Changing a nanobody at its interface with a DinB family protein

The starting design is a nanobody whose three binding loops, CDR1, CDR2 and CDR3, lie against a largely helical face of a DinB family protein from Chloroflexia. All structures and binding outcomes here are computed predictions, and none comes from an assay.

Target sequence: MLRRSQCSPATSGSPHPQRRRKPMTQSEIAPVLDLLAAFPAVLRDLTRPLDDTTLRFKPEGEWSVIENVGHLIDIEGIWTGRFQQMLAAEQPTLQRFDVDELVRQRSYQQKQLSGLLGTFSEAREQTIEFLRGLKPLHLERTGVHPTYGIITLSQAIGIMSKHDYLHHDQIEKTVAQAKEK

Starting nanobody: QVQLVESGGGLVQAGGSLRLSCAASERTFSNYPSGWFRQAPGKEREFVAAIYGNNGITDYADSVKGRFTISRDNNKNTISLQMNSLKPEDTAVYYCAAKVIRLTERSITREYHWGQGTQVTVSS

Modelled complex:
């Protein structure tokens, strides 16, 4: 499968699948949750000034800005489902997703930015409310990620934060490409 | 206590369609892994479909993938199973289920809650 963006569906590259990452402590999680909570505003400020042509500019083999925003919504749903799985079972195998297929099926290229930003913000607010209520026992739950191997729920929070800024950077790159045309 | 009530079962010819529905007594389906299982006479109960997560991530048994679709209506606190291209081997009692997860400072408890079941019969 060819990658459409730098957002790996966690299947590109070859991290050691058996490596177990150390769980984050409660004091380490709080600043990451703050970053996650702030990200909808960061995303809004990044994308709201862009005109429709820039938002929908699609580099060959890449997502447009608006498709990147839609992808962030898809990933939010994937992680909330994975959190339920990790709480529901002992070290479940976490399903691999074809993120390019999800973006294609949901037709983000034909949708309005304001609606997508609202959807993402509301979903992220619910995610943060859920995550802030978790205790160390809950945060230590594990699952087997298709690329990273065994991860804790606390480590997943860190993965989400890094993923946010990966797409922030991807959007900046796409905007720069659109301005060169 | 969570109560689950299925409806929509019945008799249908092969190739036909049915839609099952399951209502819960509490806000269950947005909070917990939920889905459908089935049990044919003389066989063990088997997984059919599941839905979980904020945006309704779904999973299906291989035998029904592409023919059945699970969905959720959070306003009505229901899940549904749209069953298309039904085959005689789909004949079974269908059960709605939720895996209720309760979190405390010191524990995680997990409990399956089941509906009473609804019969689906697919004739040749």
């Amino acid at each position: 499968m060819l990658r459409r963006s730098q957002c790996s569906p966690a299947t590109s590259g070859s991290p050691h699948p058996q490596r177990r990452r150390k769980p984050m402590t409660q004091s380490e999680i709080a600043p990451v949750l703050d970053l996650l909570a702030a990200f909808p505003a960061v995303l809004r400020d990044l994308t709201r000034p862009l005109d429709d042509t820039t938002l929908r500019f699609k580099p060959e083999g890449e997502w447009s800005v608006i498709e990147n925003v839609g992808h962030l919504i898809d990933i939010e749903g994937i992680w909330t489902g994975r959190f339920q799985q990790m709480l529901a079972a002992e070290q479940p195998t976490l399903q691999r997703f074809d993120v390019d297929e999800l973006v294609r099926q949901r037709s983000y290229q034909q949708k309005q930015l304001s609606g997508l930003l609202g959807t993402f913000s509301e979903a992220r607010e619910q995610t943060i409310e859920f995550l802030r209520g978790l205790k160390p026992l809950h945060l230590e739950r594990t699952g087997v990620h298709p690329t990273y191997g065994i991860i804790t729920l606390s480590q997943a929070i860190g993965i989400m934060s890094k993923h946010d800024y990966l797409h922030h950077d991807q959007i900046e790159k796409t905007v720069a490409q659109a301005k060169e045309k | 206590q969570v109560q689950l009530v299925e409806s929509g079962g019945g008799l249908v010819q092969a190739g036909g369609s049915l839609r099952l529905s399951c209502a819960a007594s509490e806000r269950t389906f947005s909070n917990y892994p939920s889905g459908w299982f089935r049990q044919a006479p003389g066989k063990e109960r088997e997984f059919v479909a599941a839905i979980y997560g904020n945006n309704g991530i779904t999973d299906y048994a291989d035998s029904v993938k592409g023919r059945f679709t699970i969905s959720r209506d959070n306003n009505k606190n229901t899940i549904s199973l749209q069953m298309n291209s039904l085959k005689p081997e789909d004949t079974a009692v269908y059960y709605c289920a939720a895996k209720v997860i309760r979190l405390t400072e010191r524990s995680i408890t997990r409990e399956y809650h089941w509906g009473q079941g609804t019969q689906v019969t697919v004739s040749s």

Numbering runs sequentially along each chain, without an antibody scheme. CDR1 meets target Gln84, CDR2 follows the target helix around Gly77 and Gly81, and CDR3 reaches from target Leu87 and Ala88 to His138 and Arg141. Each trial alters the best design so far, called the parent, which stays in place unless a variant improves on it.

Is the Y32L and L103A variant worth pursuing? No, it is predicted to bind far worse. In the parent, Tyr32 in CDR1 only grazes target Gln84, while Leu103 in CDR3 rests against target Leu87 and His138. The variant cannot be placed reliably. Alanine may leave a hydrophobic gap, though either change could be responsible.

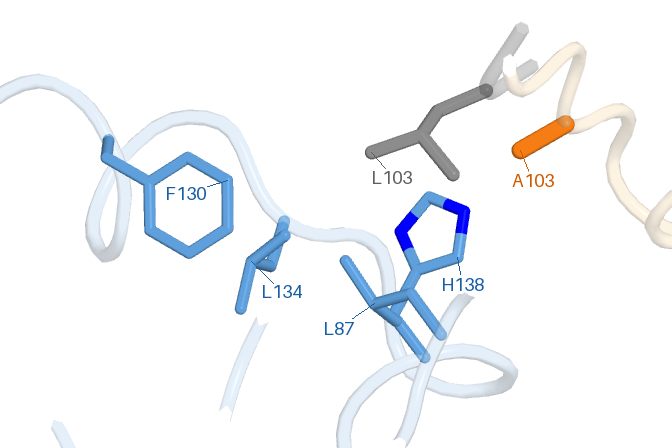
L103A near target Leu87 and His138, with the old side chain gray, the new one orange and target residues blue. Dashes in these pictures mark polar contacts in a single prediction; the text follows the consensus of the predictions, so the two can differ.

What happens to predicted affinity when I101E and E105I enter CDR3? It falls sharply, and the binding position becomes uncertain. Ile101 lies against target Leu87 and Ala88, and Glu105 against target Lys135. Together the changes put charge on a nonpolar patch and remove an acid beside a lysine, both plausible costs.

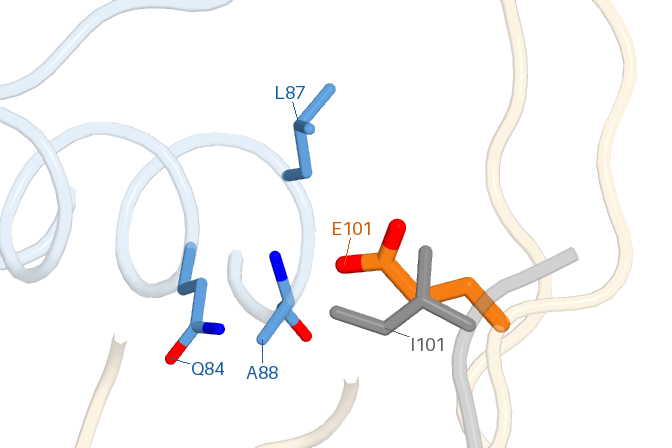
I101E, overlaid on the parent's pose, near target Leu87 and Ala88.

Is I101V expected to enhance or reduce affinity? Neither, as it comes out about level. Valine keeps isoleucine's contacts with target Leu87 and Ala88, suggesting that a slightly smaller branched hydrophobe suffices. The parent retains Ile101.

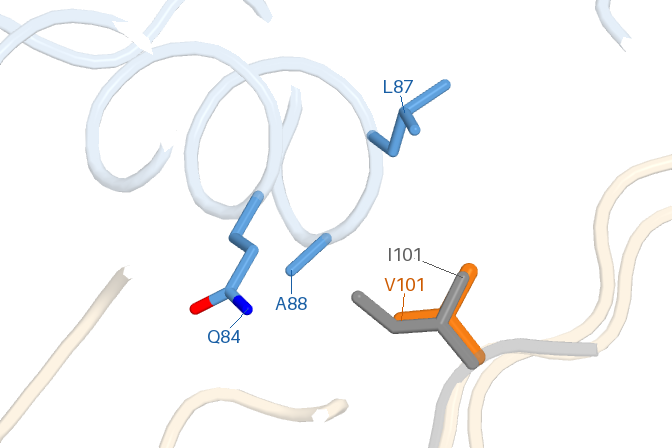
I101V beside target Gln84, Leu87 and Ala88.

Is L103W worth pursuing? No, its modelled binding is much weaker, with no dependable placement. Tryptophan is hydrophobic too, but its rigid rings may not fit where leucine nestles against target Leu87 and His138.

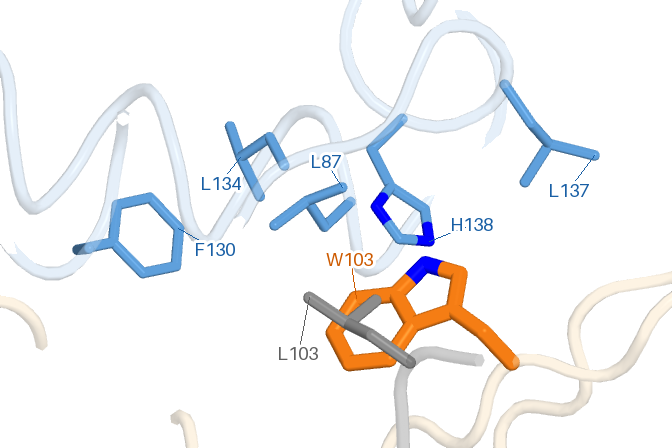
L103W, overlaid on the parent's pose, near target Leu87, Phe130 and His138.

What do Y32R and L103A do to computed affinity? It drops steeply, again leaving the position unresolved. Arginine adds charge where Tyr32 skims target Gln84, and alanine shortens the side chain facing target Leu87 and His138. Suspicion falls on the recurring L103A, but Tyr32 is replaced each time too.

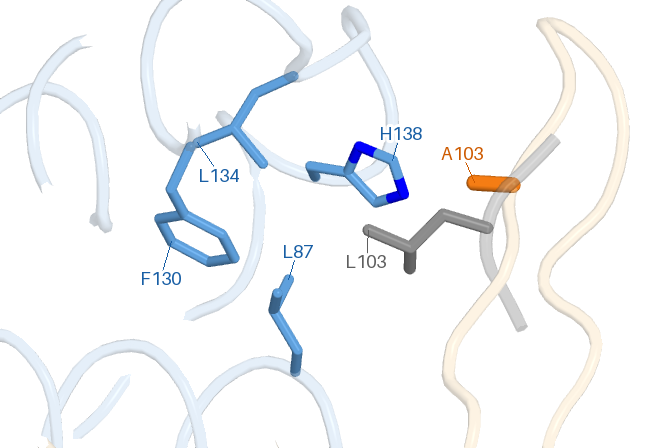
L103A among target Leu87, Phe130, Leu134 and His138.

Are G53D and R110L expected to enhance or reduce affinity? They are expected to reduce it greatly, and no reliable complex emerges. The backbone of Gly53 in CDR2 hydrogen-bonds to target Gln84, while Arg110 in CDR3 bonds to the backbone of target Leu87 and Ala88. Aspartate might crowd the helix, and leucine's side chain cannot donate hydrogen bonds.

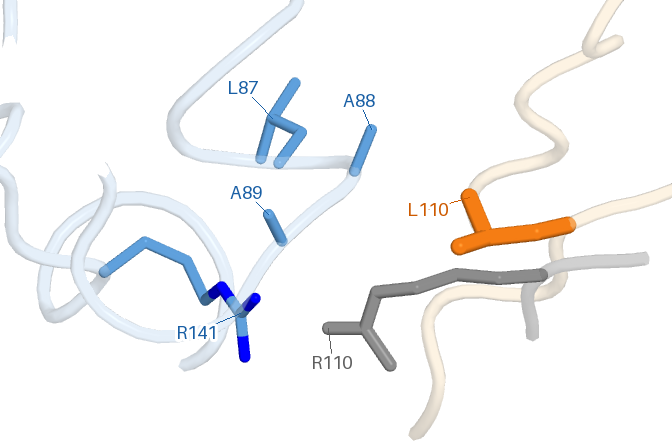
R110L near target Leu87, Ala88 and Arg141.

Is P33T worth pursuing? No, predicted binding is far poorer and the placement doubtful. Pro33 in CDR1 presses against target Gln84. Its ring may supply both a snug surface and a backbone restraint that threonine lacks.

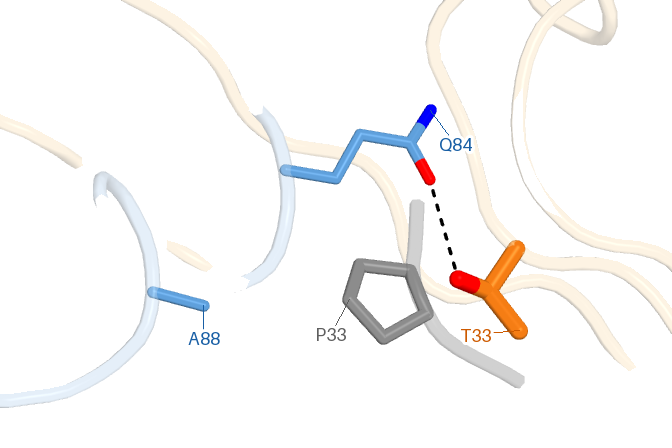
P33T beside target Gln84 and Ala88.

What happens to modelled affinity with G56I? It rises greatly, making this variant the parent. Gly56 in CDR2 has no lasting contact, whereas isoleucine reaches target Asp74, Gly77, Ile78, Phe97 and Arg106. Covering the nonpolar Ile78 and Phe97 probably helps. Binder Ile57 also gains target Gly81 and Arg82, although Asn31 and Asn54 lose backbone hydrogen bonds to the target.

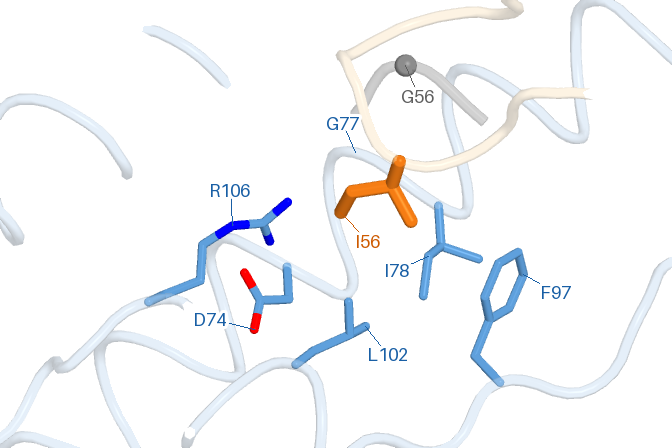
G56I near target Asp74, Ile78, Phe97 and Arg106, with the old binder overlaid on the new pose.

Are S34M and G53D expected to enhance or reduce affinity? A large reduction is expected, with no trustworthy pose. Ser34 in CDR1 makes no regular target contact, while Gly53 sits close enough to bond to target Gln84. Aspartate may lack room there, but methionine could also disturb the nanobody itself.

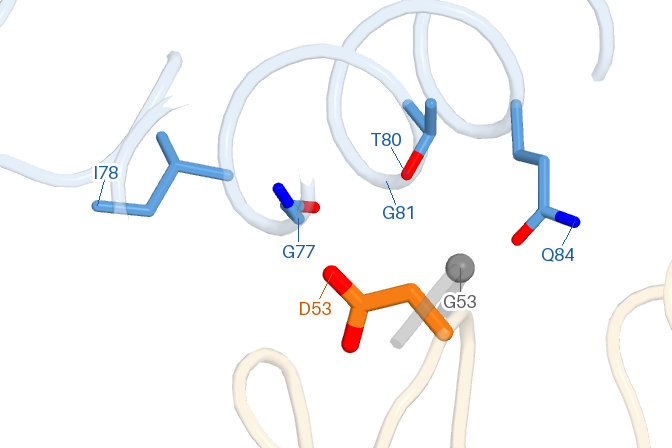
G53D beside target Thr80, Gly81 and Gln84.

Is I56T worth pursuing? Not for binding, which is predicted to stay about the same, so Ile56 remains. Threonine loses target Asp74, Gly77 and Arg106 but keeps Ile78 and Phe97, and binder Asn31 regains its bond to target Gln84. The retained nonpolar contacts may be what matters most.

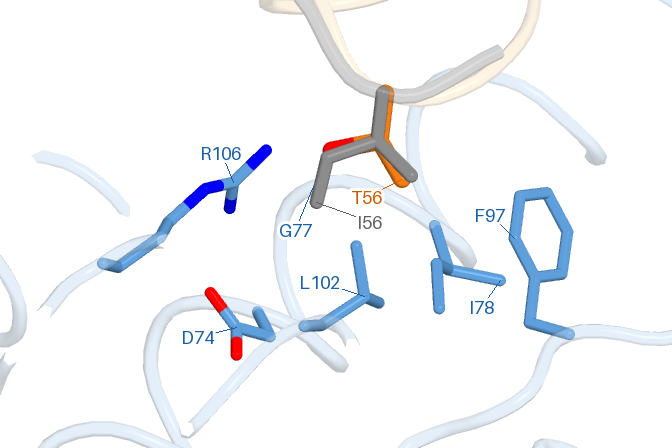
I56T near target Asp74, Ile78, Phe97 and Arg106.

What happens to predicted affinity with R110K? It falls. Lysine still touches target Ala88 and keeps a positive charge near target Arg141, but loses the hydrogen bonds to the backbone of Leu87 and Ala88. Arginine's broad guanidinium group seems better shaped to make them.

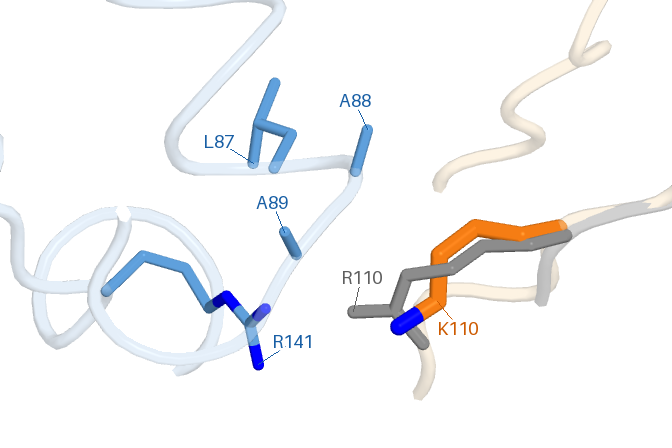
R110K near target Leu87, Ala88 and Arg141.

Is I57K expected to enhance or reduce affinity? It is expected to reduce it sharply. Lysine in this CDR2 position keeps target Gln85 and Phe97 and gains a hydrogen bond to Gln95, but abandons Ile78, Gly81 and Arg82. The polar bond apparently cannot repay the lost nonpolar fit.

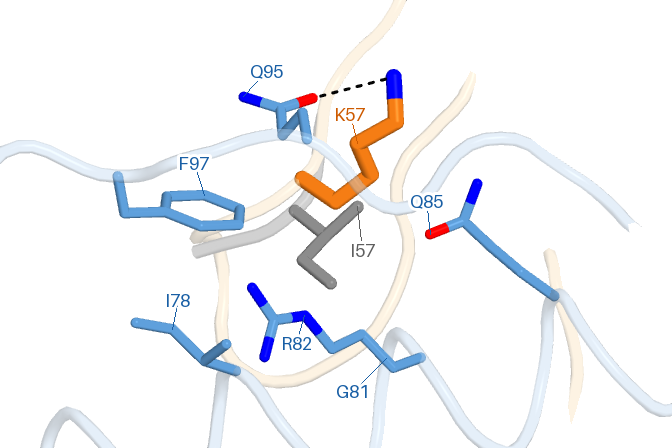
I57K among target Ile78, Arg82, Gln95 and Phe97.

Is the P33R and I108F variant worth pursuing? No, its computed binding is far weaker and its position unclear. Arginine replaces the compact proline at target Gln84, and phenylalanine enlarges the CDR3 side chain against target His138 and Arg141. Given P33T, losing proline might suffice, so phenylalanine's effect remains unknown.

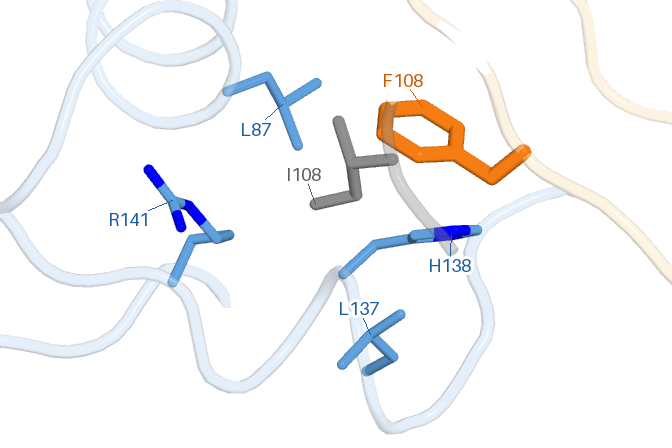
I108F, overlaid on the parent's pose, near target Leu137, His138 and Arg141.

What do S30G and K99L do to predicted affinity? It rises, and the parent takes on both. Gly30 in CDR1 preserves serine's backbone bond to target Gln84. In CDR3, Leu99 trades lysine's hydrogen bond to the backbone of target Ala88 for nonpolar contact with that residue, and binder Ser107 gains a backbone bond to target His138. Leucine may suit alanine's methyl group, but neither change is tested alone.

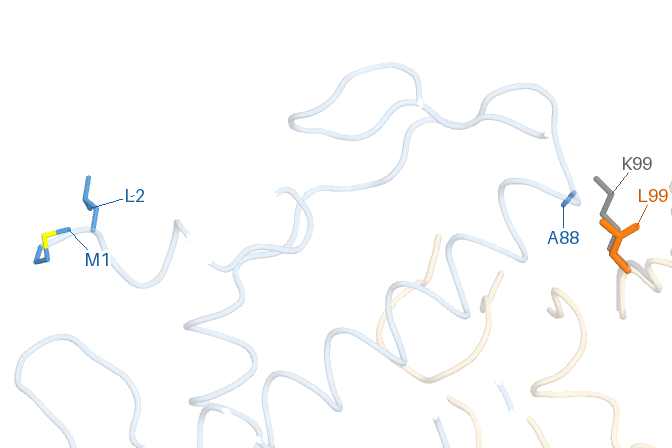
K99L with target Met1, Leu2 and Ala88.

Are E105W and R110Y expected to enhance or reduce affinity? A steep reduction is expected. Trp105 still meets target Lys135, without glutamate's complementary charge. Tyr110 touches target Met1 and Ala88 and bonds to the backbone of Leu87, but no longer to that of Ala88. The target's N-terminus meets the nanobody framework, while binder Leu99 and Ser107 lose their contacts. Weakened polar pairing at either site could contribute.

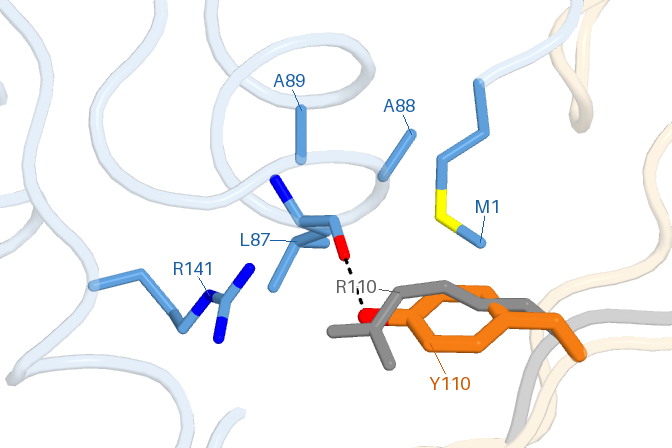
R110Y near target Met1, Leu87, Ala88 and Arg141.

Is I56G worth pursuing? No, it is predicted to bind worse. Glycine gives up target Asp74, Ile78, Phe97 and Arg106. Binder Asn54 gains hydrogen bonds to target Thr80 and Gln126, but these apparently cannot replace a side chain at position 56.

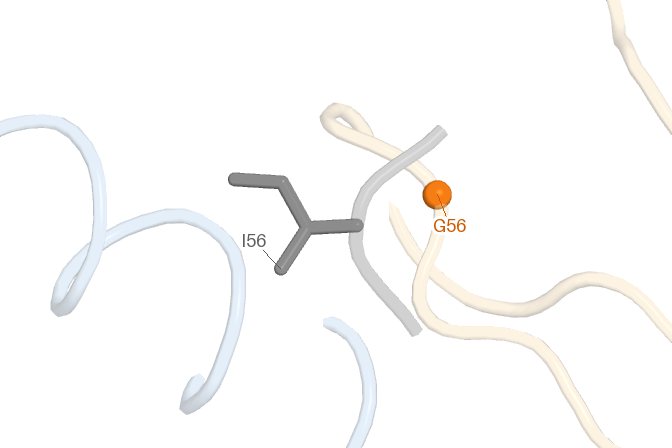
I56G, with the old binder overlaid on the new pose and no target residue near enough to draw.

What happens to modelled affinity with I57V? It rises, and Val57 joins the parent. Valine keeps target Ile78, Gly81 and Phe97 while releasing Arg82. A shorter hydrophobe may sit more comfortably, though the contacts alone do not explain the gain.

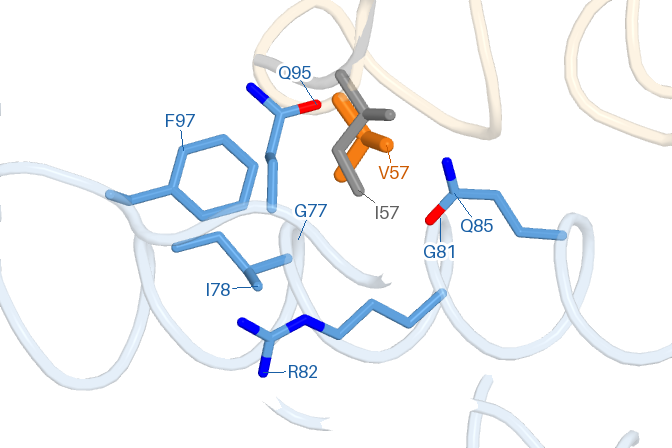
I57V among target Ile78, Gly81, Arg82 and Phe97.

Is Y52I expected to enhance or reduce affinity? It is expected to reduce it greatly. Isoleucine in this CDR2 position touches target Gly81, Gln84 and Gln85 just as tyrosine does, though binder Val57 loses target Gly81. So little contact change hardly explains the drop, but a flat ring may cover this helix better.

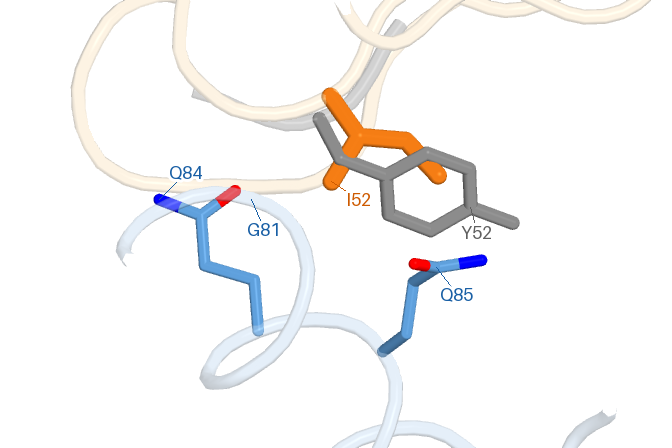
Y52I beside target Gly81, Gln84 and Gln85.

The best design overall carries S30G, G56I, I57V and K99L. It is predicted to bind far better than the start, with a confidently modelled interface.

Final nanobody: QVQLVESGGGLVQAGGSLRLSCAASERTFGNYPSGWFRQAPGKEREFVAAIYGNNIVTDYADSVKGRFTISRDNNKNTISLQMNSLKPEDTAVYYCAALVIRLTERSITREYHWGQGTQVTVSS

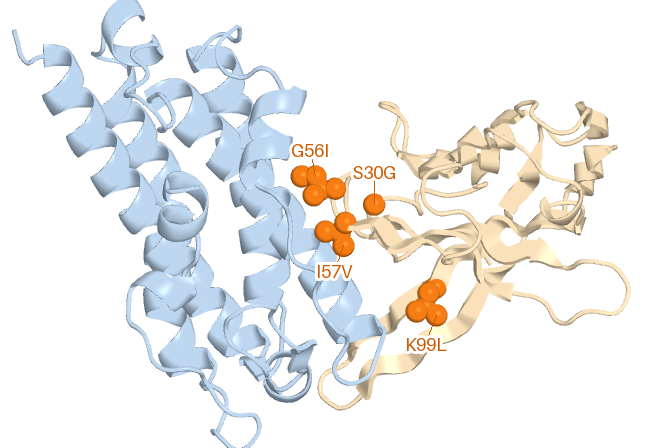
The whole final complex, with the target pale blue, the binder pale orange and side chains differing from the start as orange spheres.

The predictions favor compact, uncharged CDR2 side chains over target Ile78 and Phe97: isoleucine or threonine at binder position 56, and valine at 57. Along the target helix from Gly81 to Gln85, they favor keeping Tyr52 and Pro33 and, less certainly, Gly53. Around target Leu87, Ala88 and His138, they favor isoleucine or valine at 101, leucine at 103, and arginine at 110 for its bonds to the target backbone. Leu99 and Gly30 are supported only as a pair, and the evidence for keeping Glu105 and Ile108 also comes from combined changes.

They weigh against glycine at 56, lysine at 57 or 110, tryptophan at 103, isoleucine at 52 and threonine at 33. Overall, the modelled target prefers closely fitted nonpolar side chains, with its hydrogen bonds to Arg110 preserved.